Reading a Binder Interface on a DUF6894 Family Protein

The target is a DUF6894 family protein from unclassified Sphingomonas.

Target sequence: MQRFFIHVWNGTGFVPDEEGQELPGPEAAVETAIDSVRSIVSEDARYGLIDLDGRVRVDDARGQTVAELAFRDAFTLRLEGDGS

Starting binder, the first template: SPEEEIELLREIIEAVQEGVQNGKSPEEIVEELREFYSLEDLIKVFERLERRLPGRKKIREVLEVLRELQ

In silico complex, binder last:
């Protein structure tokens, strides 16, 4: 178990993770960060807003950045007229 | 409107972060917010913030204080 910090920037501004979270390793921390982004966007979607203008950064206990992701990287989007 | 609701969330998050940076207790943060917002409105906003990003200690502590005042 290692302590990771998951910091968020989006339409509500910067939300630092002061407490952190004990996780098995950096892969689990990235999965947790993705889940956090999905939680934020899903809650806002309940009120009619999908805002992917954000990012999340995972730092370890030594202050080293493990990963940084745009909110859109947590999703696969299908839009009207998108013929994928 | 969704944009107006996001701006309210932004204002509340900023007030909480500023209060924490200045060493304010959850009780002091609540006292200051109640100058501008009703207890009912604050509980609704903080419950939404907790659902939005669970496990943030500052949000949980403020919500606990608000609920004790209810």
């Amino acid at each position: 178990m290692q302590r990771f910090f998951i910091h968020v920037w989006n339409g509500t501004g910067f939300v630092p993770d002061e407490e952190g979270q004990e996780l098995p390793g950096p892969e689990a921390a990235v999965e947790t960060a993705i889940d956090s982004v999905r939680s934020i966007v899903s809650e806002d979607a309940r009120y009619g807003l999908i805002d992917l203008d954000g990012r999340v950064r995972v730092d370890d206990a030594r202050g080293q950045t493990v990963a940084e992701l745009a909110f859109r990287d947590a999703f696969t989007l299908r839009l009207e007229g998108d013929g994928s | 409107s969704p944009e107006e609701e996001i701006e309210l969330l932004r204002e509340i998050i900023e007030a909480v972060q500023e209060g924490v940076q200045n060493g304010k207790s959850p009780e002091e943060i609540v006292e200051e917010l109640r100058e501008f917002y009703s207890l009912e409105d604050l509980i609704k906003v903080f419950e939404r913030l907790e659902r939005r990003l669970p496990g943030r200690k500052k949000i949980r502590e403020v919500l606990e204080v608000l609920r004790e005042l209810q």

Structures and binding outcomes here are all computed predictions; none has been tested by experiment.

1. For binding to the target, is the p.Ile13Asn + p.Arg48Thr variant predicted to be an upgrade or a downgrade? In the template, the binder's Ile13, on helix 1, packs against target Thr12. Its Arg48, on helix 3, packs on target Glu43 and Tyr47 and forms a salt bridge with Asp44.
Result: A downgrade, and a large one, by prediction. The model no longer settles on a confident placement, so there are no new contacts to read. A likely reason is that one change puts a polar group in a greasy spot while the other removes a positive charge facing acidic residues; the round cannot say which matters more. The template stays as it was.

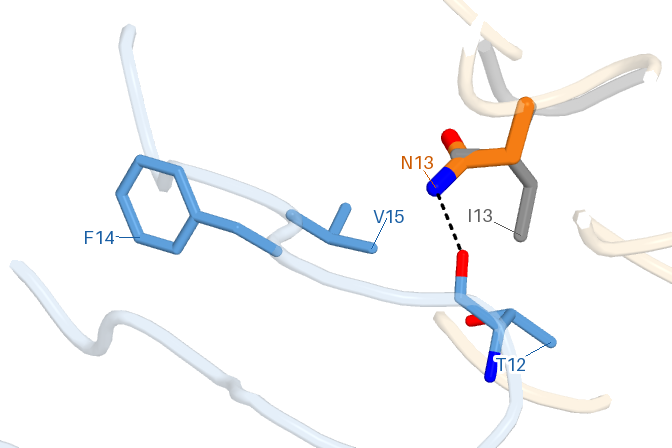
Close-up of p.Ile13Asn near target Thr12, Phe14 and Val15, with the old side chain in gray, the new one in orange and the target's residues in blue. Dashes in these pictures mark polar contacts in a single prediction; the description keeps to bonds found in a majority of the models.

2. Might the p.Gln17Glu variant be expected to bind the target more poorly? Gln17 sits on helix 1 of the binder and packs on target Pro16, in a loop that also carries Asp17, Glu18 and Glu19.
Result: Yes, much poorer binding is expected. The confident pose is lost, so the new contacts are unknown. The change swaps a neutral side chain for a negative one beside an acidic loop, and charge repulsion is the probable cause. The template keeps Gln17.

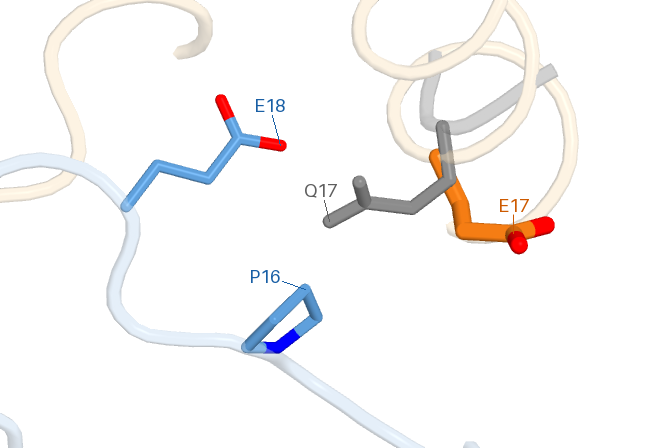
Close-up of p.Gln17Glu laid onto the earlier design's pose, with target Pro16 and Glu18.

3. Is the p.Gln17Asn variant predicted to be a poorer binder of the target than the template? The position is the same, and so is the starting contact with target Pro16. This change keeps the amide but shortens the side chain.
Result: No, it is predicted to be a better binder. The Asn17 side chain now hydrogen-bonds to the backbone of target Phe14, and the binder's Leu53 gains packing on target Ser36. Presumably a neutral, polar side chain suits this spot because it can hydrogen-bond without bringing negative charge to the acidic loop. Asn17 is carried forward into the template.

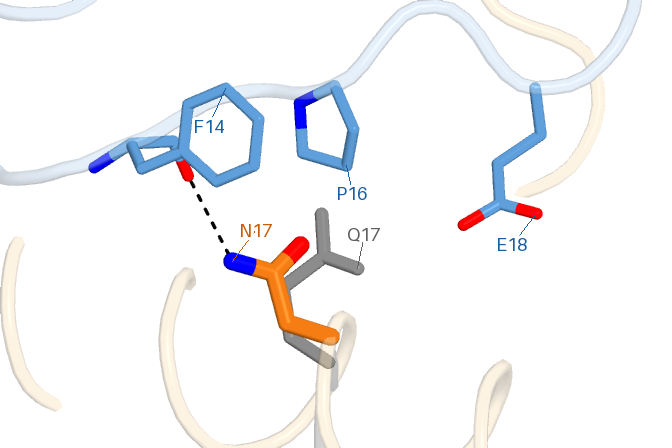
Close-up of p.Gln17Asn with target Phe14, Pro16 and Glu18.

4. Quick q: does p.Arg56Asp make the binder bind the target better, as predicted? Arg56 lies in the loop after helix 3. Its side chain hydrogen-bonds to the backbone of target Ile6, Val15 and Pro16, and it packs on target Asp17.
Result: No, predicted binding gets far worse. No reliable placement remains to show what Asp56 would touch. The change reverses the charge next to target Asp17, so repulsion, along with the loss of the long side chain's hydrogen bonds, is a reasonable explanation. Arg56 stays in the template.

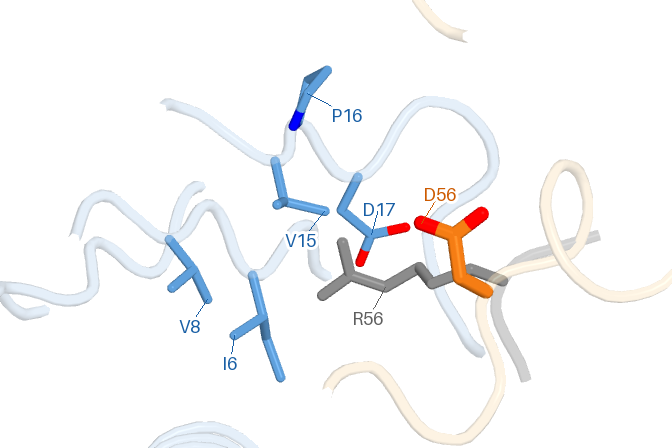
Close-up of p.Arg56Asp laid onto the earlier design's pose, with target Ile6, Val8, Val15, Pro16 and Asp17.

5. For binding to the target, is the p.Arg10Lys + p.Arg48Thr + p.Leu53Tyr variant predicted to be an upgrade or a downgrade? Arg10, on helix 1, packs on target Thr12. Arg48 has its salt bridge with Asp44 and packs on Tyr47. Leu53, in the loop after helix 3, packs on target Val15, Ser36 and Ile40.
Result: A downgrade, again a large one in the predictions. The binder's position becomes uncertain, so no contacts can be compared. Losing the charge at position 48 is a plausible contributor, but the three changes arrive together and none can be blamed alone. The template is unchanged.

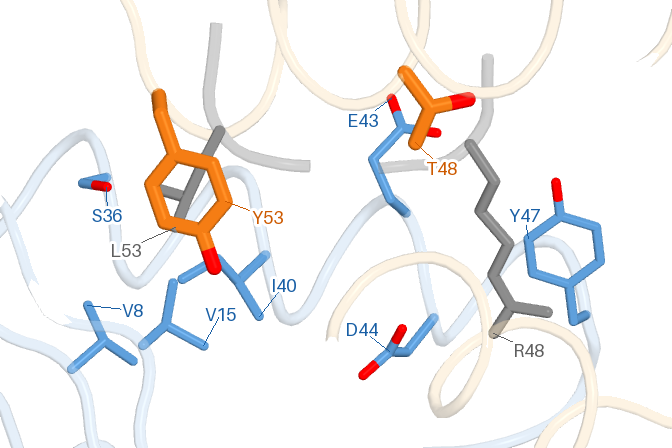
Close-up of p.Leu53Tyr and p.Arg48Thr with target Val15, Ser36, Ile40, Glu43, Asp44 and Tyr47.

6. Might the p.Arg51Tyr variant be expected to bind the target more poorly? Arg51, on helix 3, forms a salt bridge with target Glu43, packs on it and hydrogen-bonds to Tyr47. Its own backbone also hydrogen-bonds to target Ser39.
Result: Yes, far poorer binding is expected. The pose survives this time. Tyr51 keeps the backbone hydrogen bond to Ser39, packs on Ser39 and Glu43, and gains a hydrogen bond to Ser42. The binder's Arg48 and Arg52 now form salt bridges with Glu43, but Arg48 gives up the one with Asp44. The likely cost is the missing positive charge, which an uncharged tyrosine cannot replace. Arg51 stays.

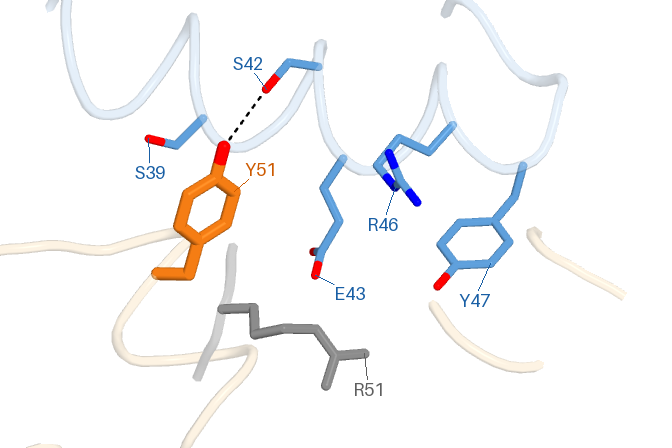
Close-up of p.Arg51Tyr with target Ser39, Ser42, Glu43, Arg46 and Tyr47.

7. Is the p.Leu9Phe + p.Arg51Thr variant predicted to be a poorer binder of the target than the template? Leu9, on helix 1, packs on target Thr12. Arg51 has the contacts just described, with Ser39, Glu43 and Tyr47.
Result: Yes, a much poorer binder by prediction. The model gives no trustworthy pose. Threonine is short and uncharged, so loss of the attraction to Glu43 probably contributes. Whether the larger ring at position 9 also hurts cannot be separated out. Neither change is kept.

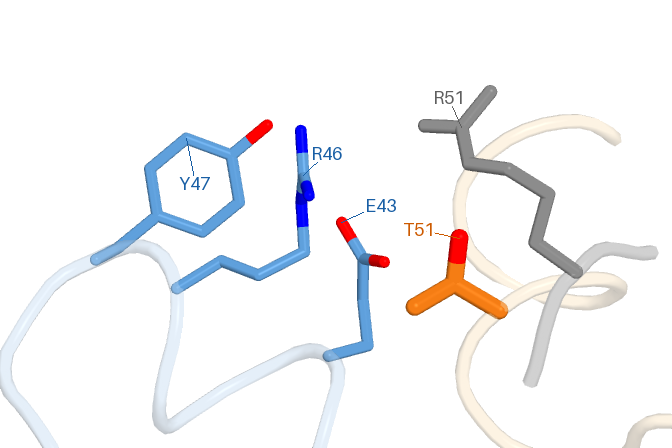
Close-up of p.Arg51Thr with target Glu43, Arg46 and Tyr47.

8. Quick q: does p.Asn17Val + p.Gln21Lys make the binder bind the target better, as predicted? The side chain of Asn17 hydrogen-bonds to the backbone of target Phe14. Gln21, one turn further along helix 1, has no lasting contact with the target.
Result: No, it is predicted to bind worse, though the drop is smaller than the large ones above. Val17 packs on target Pro16, and Lys21 comes only marginally near Glu18. The backbone hydrogen bonds from the binder's Arg51 and Arg52 to target Ser39 disappear. One likely factor is that valine's side chain cannot hydrogen-bond as asparagine's does. The template keeps Asn17 and Gln21.

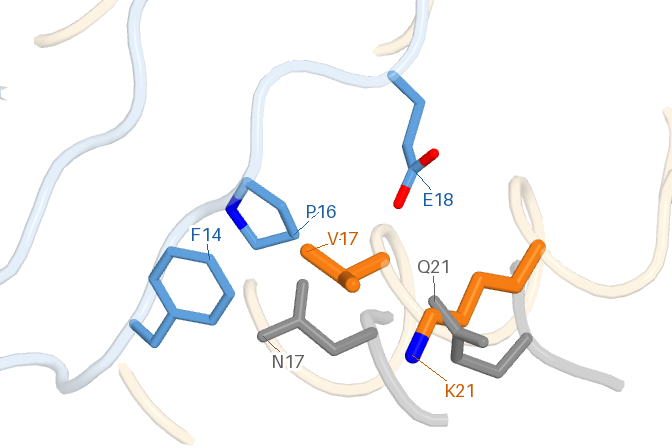
Close-up of p.Asn17Val and p.Gln21Lys with target Phe14, Pro16 and Glu18.

9. For binding to the target, is the p.Arg10His + p.Arg51His + p.Arg56Asn variant predicted to be an upgrade or a downgrade? All three arginines touch the target: Arg10 packs on Thr12, Arg51 pairs with Glu43, and Arg56 reaches the backbone of Ile6, Val15 and Pro16 while packing on Asp17.
Result: A downgrade, predicted to be large. No dependable pose is left to inspect. Three long, positively charged side chains give way to shorter ones with little or no charge, which probably weakens the hold on an acidic surface. The shares of the three changes are unknown, and the template stands.

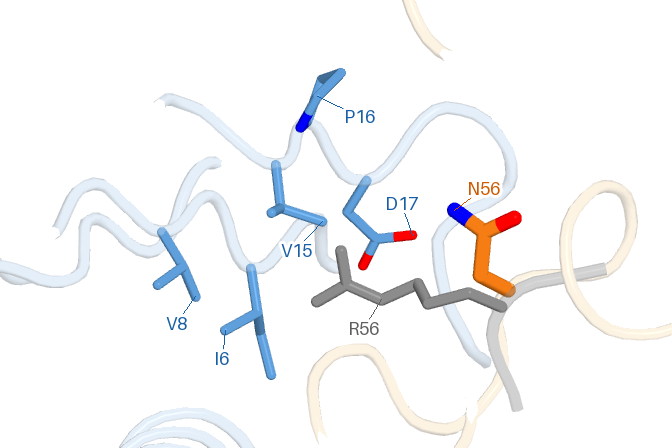
Close-up of p.Arg56Asn laid onto the earlier design's pose, with target Ile6, Val8, Val15, Pro16 and Asp17.

10. Might the p.Arg48His variant be expected to bind the target more poorly? Here position 48 on helix 3 is changed alone. Arg48 forms a salt bridge with target Asp44 and packs on Tyr47.
Result: Yes, much poorer binding is expected. The model cannot place the variant with confidence. Histidine is shorter than arginine and mostly uncharged at neutral pH, so it is probably a weak partner for Asp44. Arg48 remains in the template.

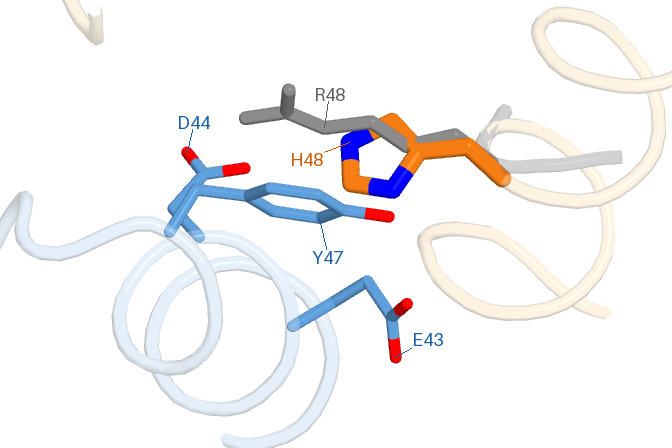
Close-up of p.Arg48His with target Glu43, Asp44 and Tyr47.

11. Is the p.Gln21His variant predicted to be a poorer binder of the target than the template? Gln21 faces the region of target Glu18 from helix 1 but makes no steady contact.
Result: Yes, a poorer binder by prediction, though not drastically so. His21 makes no steady contact either. The one recorded difference is elsewhere: the binder's Leu53 no longer packs on target Ser36. These contacts do not really explain the drop. Gln21 stays.

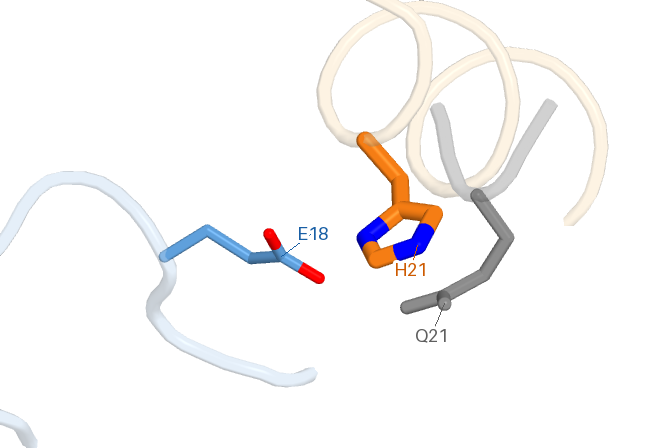
Close-up of p.Gln21His with target Glu18.

12. Quick q: does p.Arg10Tyr + p.Arg48Gln + p.Arg52Gln make the binder bind the target better, as predicted? Arg10 packs on target Thr12, and Arg48 pairs with Asp44 and packs on Tyr47. Arg52, on helix 3, also forms a salt bridge with Asp44, packs on Ile40 and Glu43, and hydrogen-bonds to Thr12; its backbone hydrogen-bonds to Ser39.
Result: No, predicted binding is far worse. The binder shifts on the target. Tyr10 packs on and hydrogen-bonds to Thr12, Gln48 packs on Glu43, and Gln52 packs on Ser39 and Ile40, with a backbone hydrogen bond to Ser36. Helix 1 loses the packing of Ile6 and Leu9. Both salt bridges with Asp44 are gone, since glutamine has no charge, and that is the likeliest cost. The template is kept.

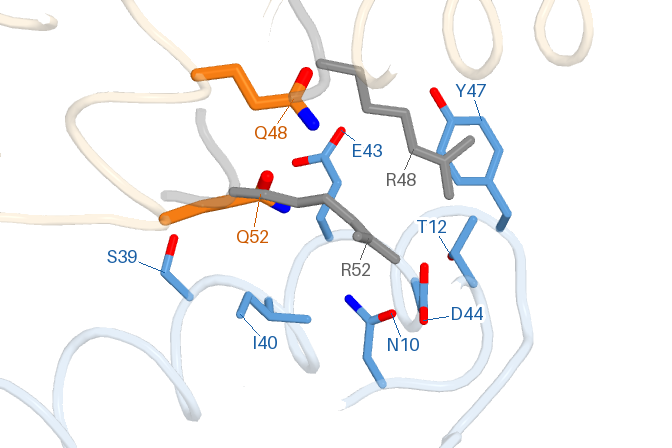
Close-up of p.Arg52Gln and p.Arg48Gln with target Thr12, Ser39, Ile40, Glu43, Asp44 and Tyr47.

13. For binding to the target, is the p.Ile13Tyr + p.Arg56Tyr variant predicted to be an upgrade or a downgrade? Ile13 now packs on target Val15. Arg56 hydrogen-bonds to the backbone of Ile6, Val15 and Pro16 and packs on Asp17.
Result: A downgrade, and a large one by prediction. The pose is no longer confident. Tyrosine is bulkier than isoleucine at position 13 and lacks arginine's charge at position 56; either could plausibly hurt, and the round does not separate them. Both original residues stay.

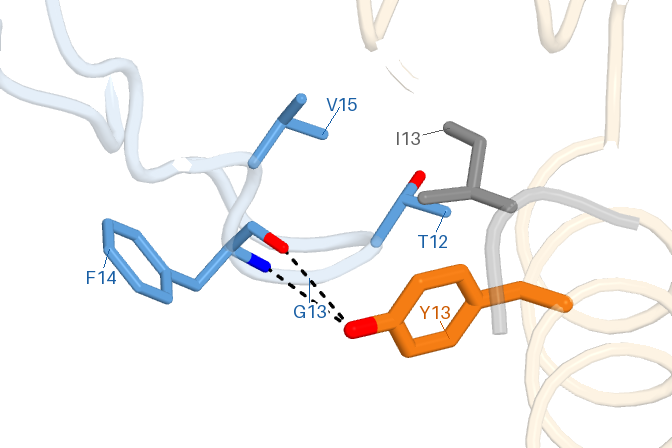
Close-up of p.Ile13Tyr with target Thr12, Gly13, Phe14 and Val15.

14. Might the p.Ile13Val + p.Arg48Leu + p.Arg51Lys variant be expected to bind the target more poorly? Ile13 packs on target Val15, Arg48 pairs with Asp44, and Arg51 pairs with Glu43 and hydrogen-bonds to Tyr47. Two of the changes are conservative: valine stays greasy and lysine stays positive.
Result: Yes, far poorer binding is expected, and the model finds no confident pose. Leucine at position 48 cannot pair with Asp44, which is the most probable weakness, but the joint test leaves the other two changes unresolved. The template is unchanged.

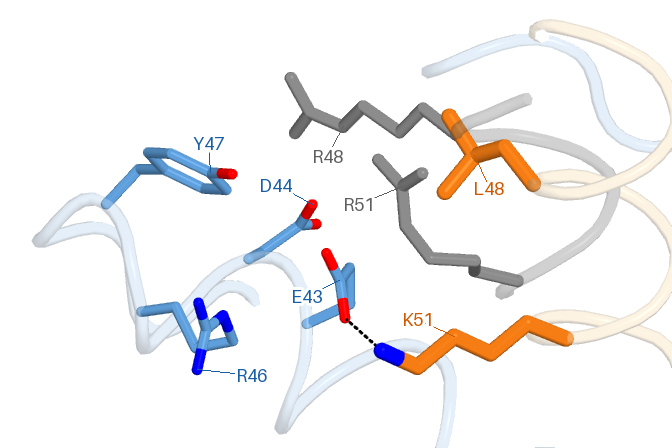
Close-up of p.Arg51Lys and p.Arg48Leu with target Glu43, Asp44, Arg46 and Tyr47.

15. Is the p.Ile6Gln + p.Pro54Thr variant predicted to be a poorer binder of the target than the template? Ile6, on helix 1, packs on target Thr12 and Leu49. Pro54, in the loop after helix 3, only grazes Ser39.
Result: No, it is predicted to be a better binder. Gln6 still packs on Leu49 but leaves Thr12, and Thr54 has no steady contact. Elsewhere, the binder's Arg56 gains a salt bridge with target Asp17, and Arg60 gains one with Glu19. Those added charge pairs may account for the gain, though how the two changes bring them about is unclear. Gln6 and Thr54 both join the template.

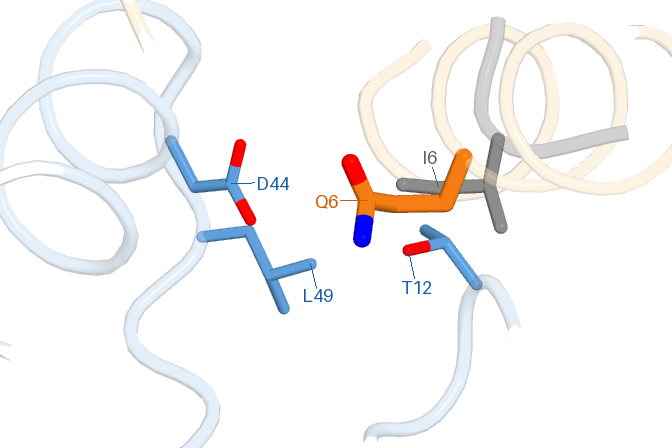
Close-up of p.Ile6Gln with target Thr12, Asp44 and Leu49.

16. Quick q: does p.Arg10Glu + p.Gln21Arg + p.Leu53Tyr make the binder bind the target better, as predicted? Arg10 packs on target Thr12 and its side chain hydrogen-bonds to the backbone of Gly11. Gln21 touches nothing steadily. Leu53 packs on Val15, Ser36 and Ile40.
Result: Yes, predicted binding goes up. Glu10 hydrogen-bonds to Thr12, Arg21 packs on Glu18 and forms a salt bridge with it, and Tyr53 keeps its packing on Val15 and Ile40. Asn17 moves its hydrogen bond from the backbone of Phe14 to that of Pro16. The new pairing of opposite charges at Arg21 is a likely help, but the credit belongs to the set. All three changes enter the template.

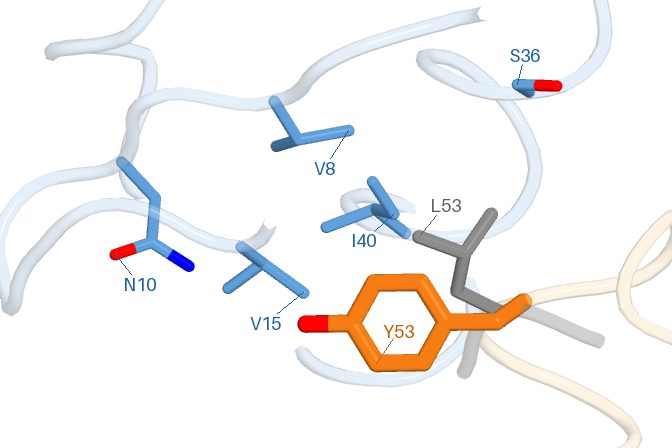
Close-up of p.Leu53Tyr with target Val8, Asn10, Val15, Ser36 and Ile40.

17. For binding to the target, is the p.Pro2Ile variant predicted to be an upgrade or a downgrade? Pro2, near the start of helix 1, makes no steady contact in the current template.
Result: An upgrade, by prediction. Ile2 now packs on target Leu49. Two greasy side chains meeting is the simple, probable reason. Ile2 is carried forward.

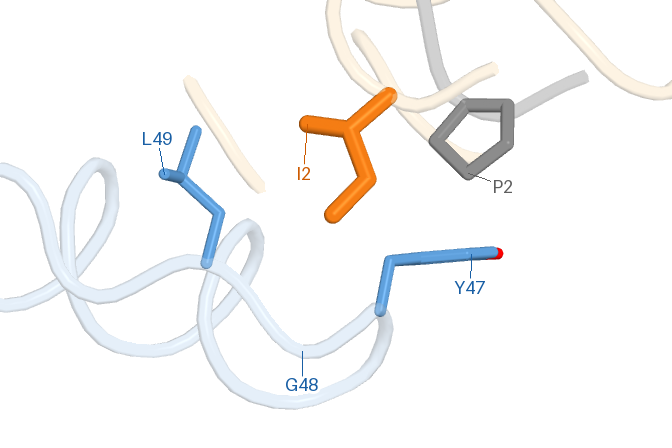
Close-up of p.Pro2Ile with target Tyr47, Gly48 and Leu49.

18. Might the p.Leu9Ala + p.Glu35Arg + p.Arg52Gln variant be expected to bind the target more poorly? Leu9, on helix 1, and Glu35, on helix 2, have no steady contact in this template. Arg52 forms a salt bridge with target Asp44, packs on Ile40 and Glu43, and shares a backbone-to-backbone hydrogen bond with Ile40.
Result: Yes, much poorer binding is expected. Ala9 and Arg35 still touch nothing steadily. Gln52 keeps its packing but loses the salt bridge, and its backbone now hydrogen-bonds to Ser36. Gln6 also loses its contacts with Asp44 and Leu49. The missing charge at position 52 is the likeliest cause, though the three changes are not separated. None is kept.

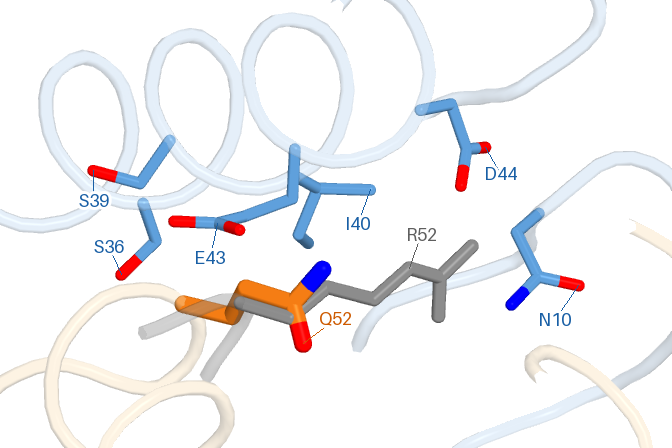
Close-up of p.Arg52Gln with target Ser36, Ser39, Ile40, Glu43 and Asp44.

The best design overall is therefore the template from round 17. It carries p.Pro2Ile, p.Ile6Gln, p.Arg10Glu, p.Gln17Asn, p.Gln21Arg, p.Leu53Tyr and p.Pro54Thr, and is predicted to bind far better than the starting binder.

Final binder: SIEEEQELLEEIIEAVNEGVRNGKSPEEIVEELREFYSLEDLIKVFERLERRYTGRKKIREVLEVLRELQ

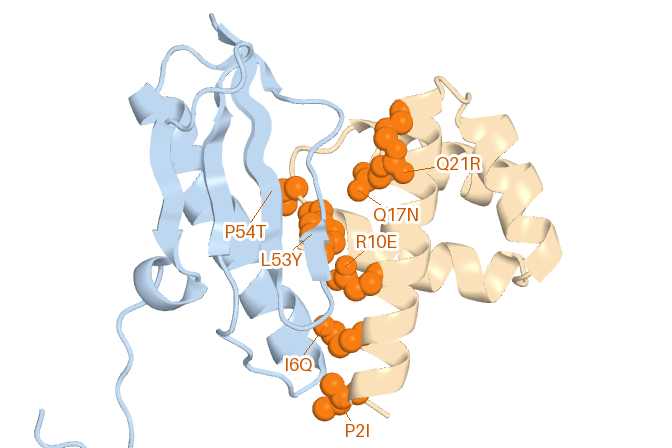
The whole final complex, with the target in pale blue, the binder in pale orange and the side chains that differ from the start as orange spheres.

What does this target want from a binder? The predictions favor positive charge facing its acidic helix. Arg48 and Arg51 on helix 3 sit against target Glu43 and Asp44, and changing either one alone is predicted to be very costly. Arg52 looks similar, but it is only ever changed in company. In the loop after helix 3, the predictions favor a long, positive Arg56 beside target Asp17; aspartate there fares very badly.

On helix 1, position 17 favors a small, neutral, hydrogen-bonding side chain. Asparagine does better than glutamine, and glutamate is to be avoided near the acidic loop. Arginine at position 21 can pair with target Glu18, though it is tested only alongside other changes; histidine there does worse. At the start of the helix, a greasy Ile2 suits target Leu49. Ile13 is best left alone for now, since every set that alters it does badly, but it is never tested by itself.

Position 53 teaches caution: tyrosine appears in one set that fails and another that succeeds, so its effect depends on its companions or is masked by them.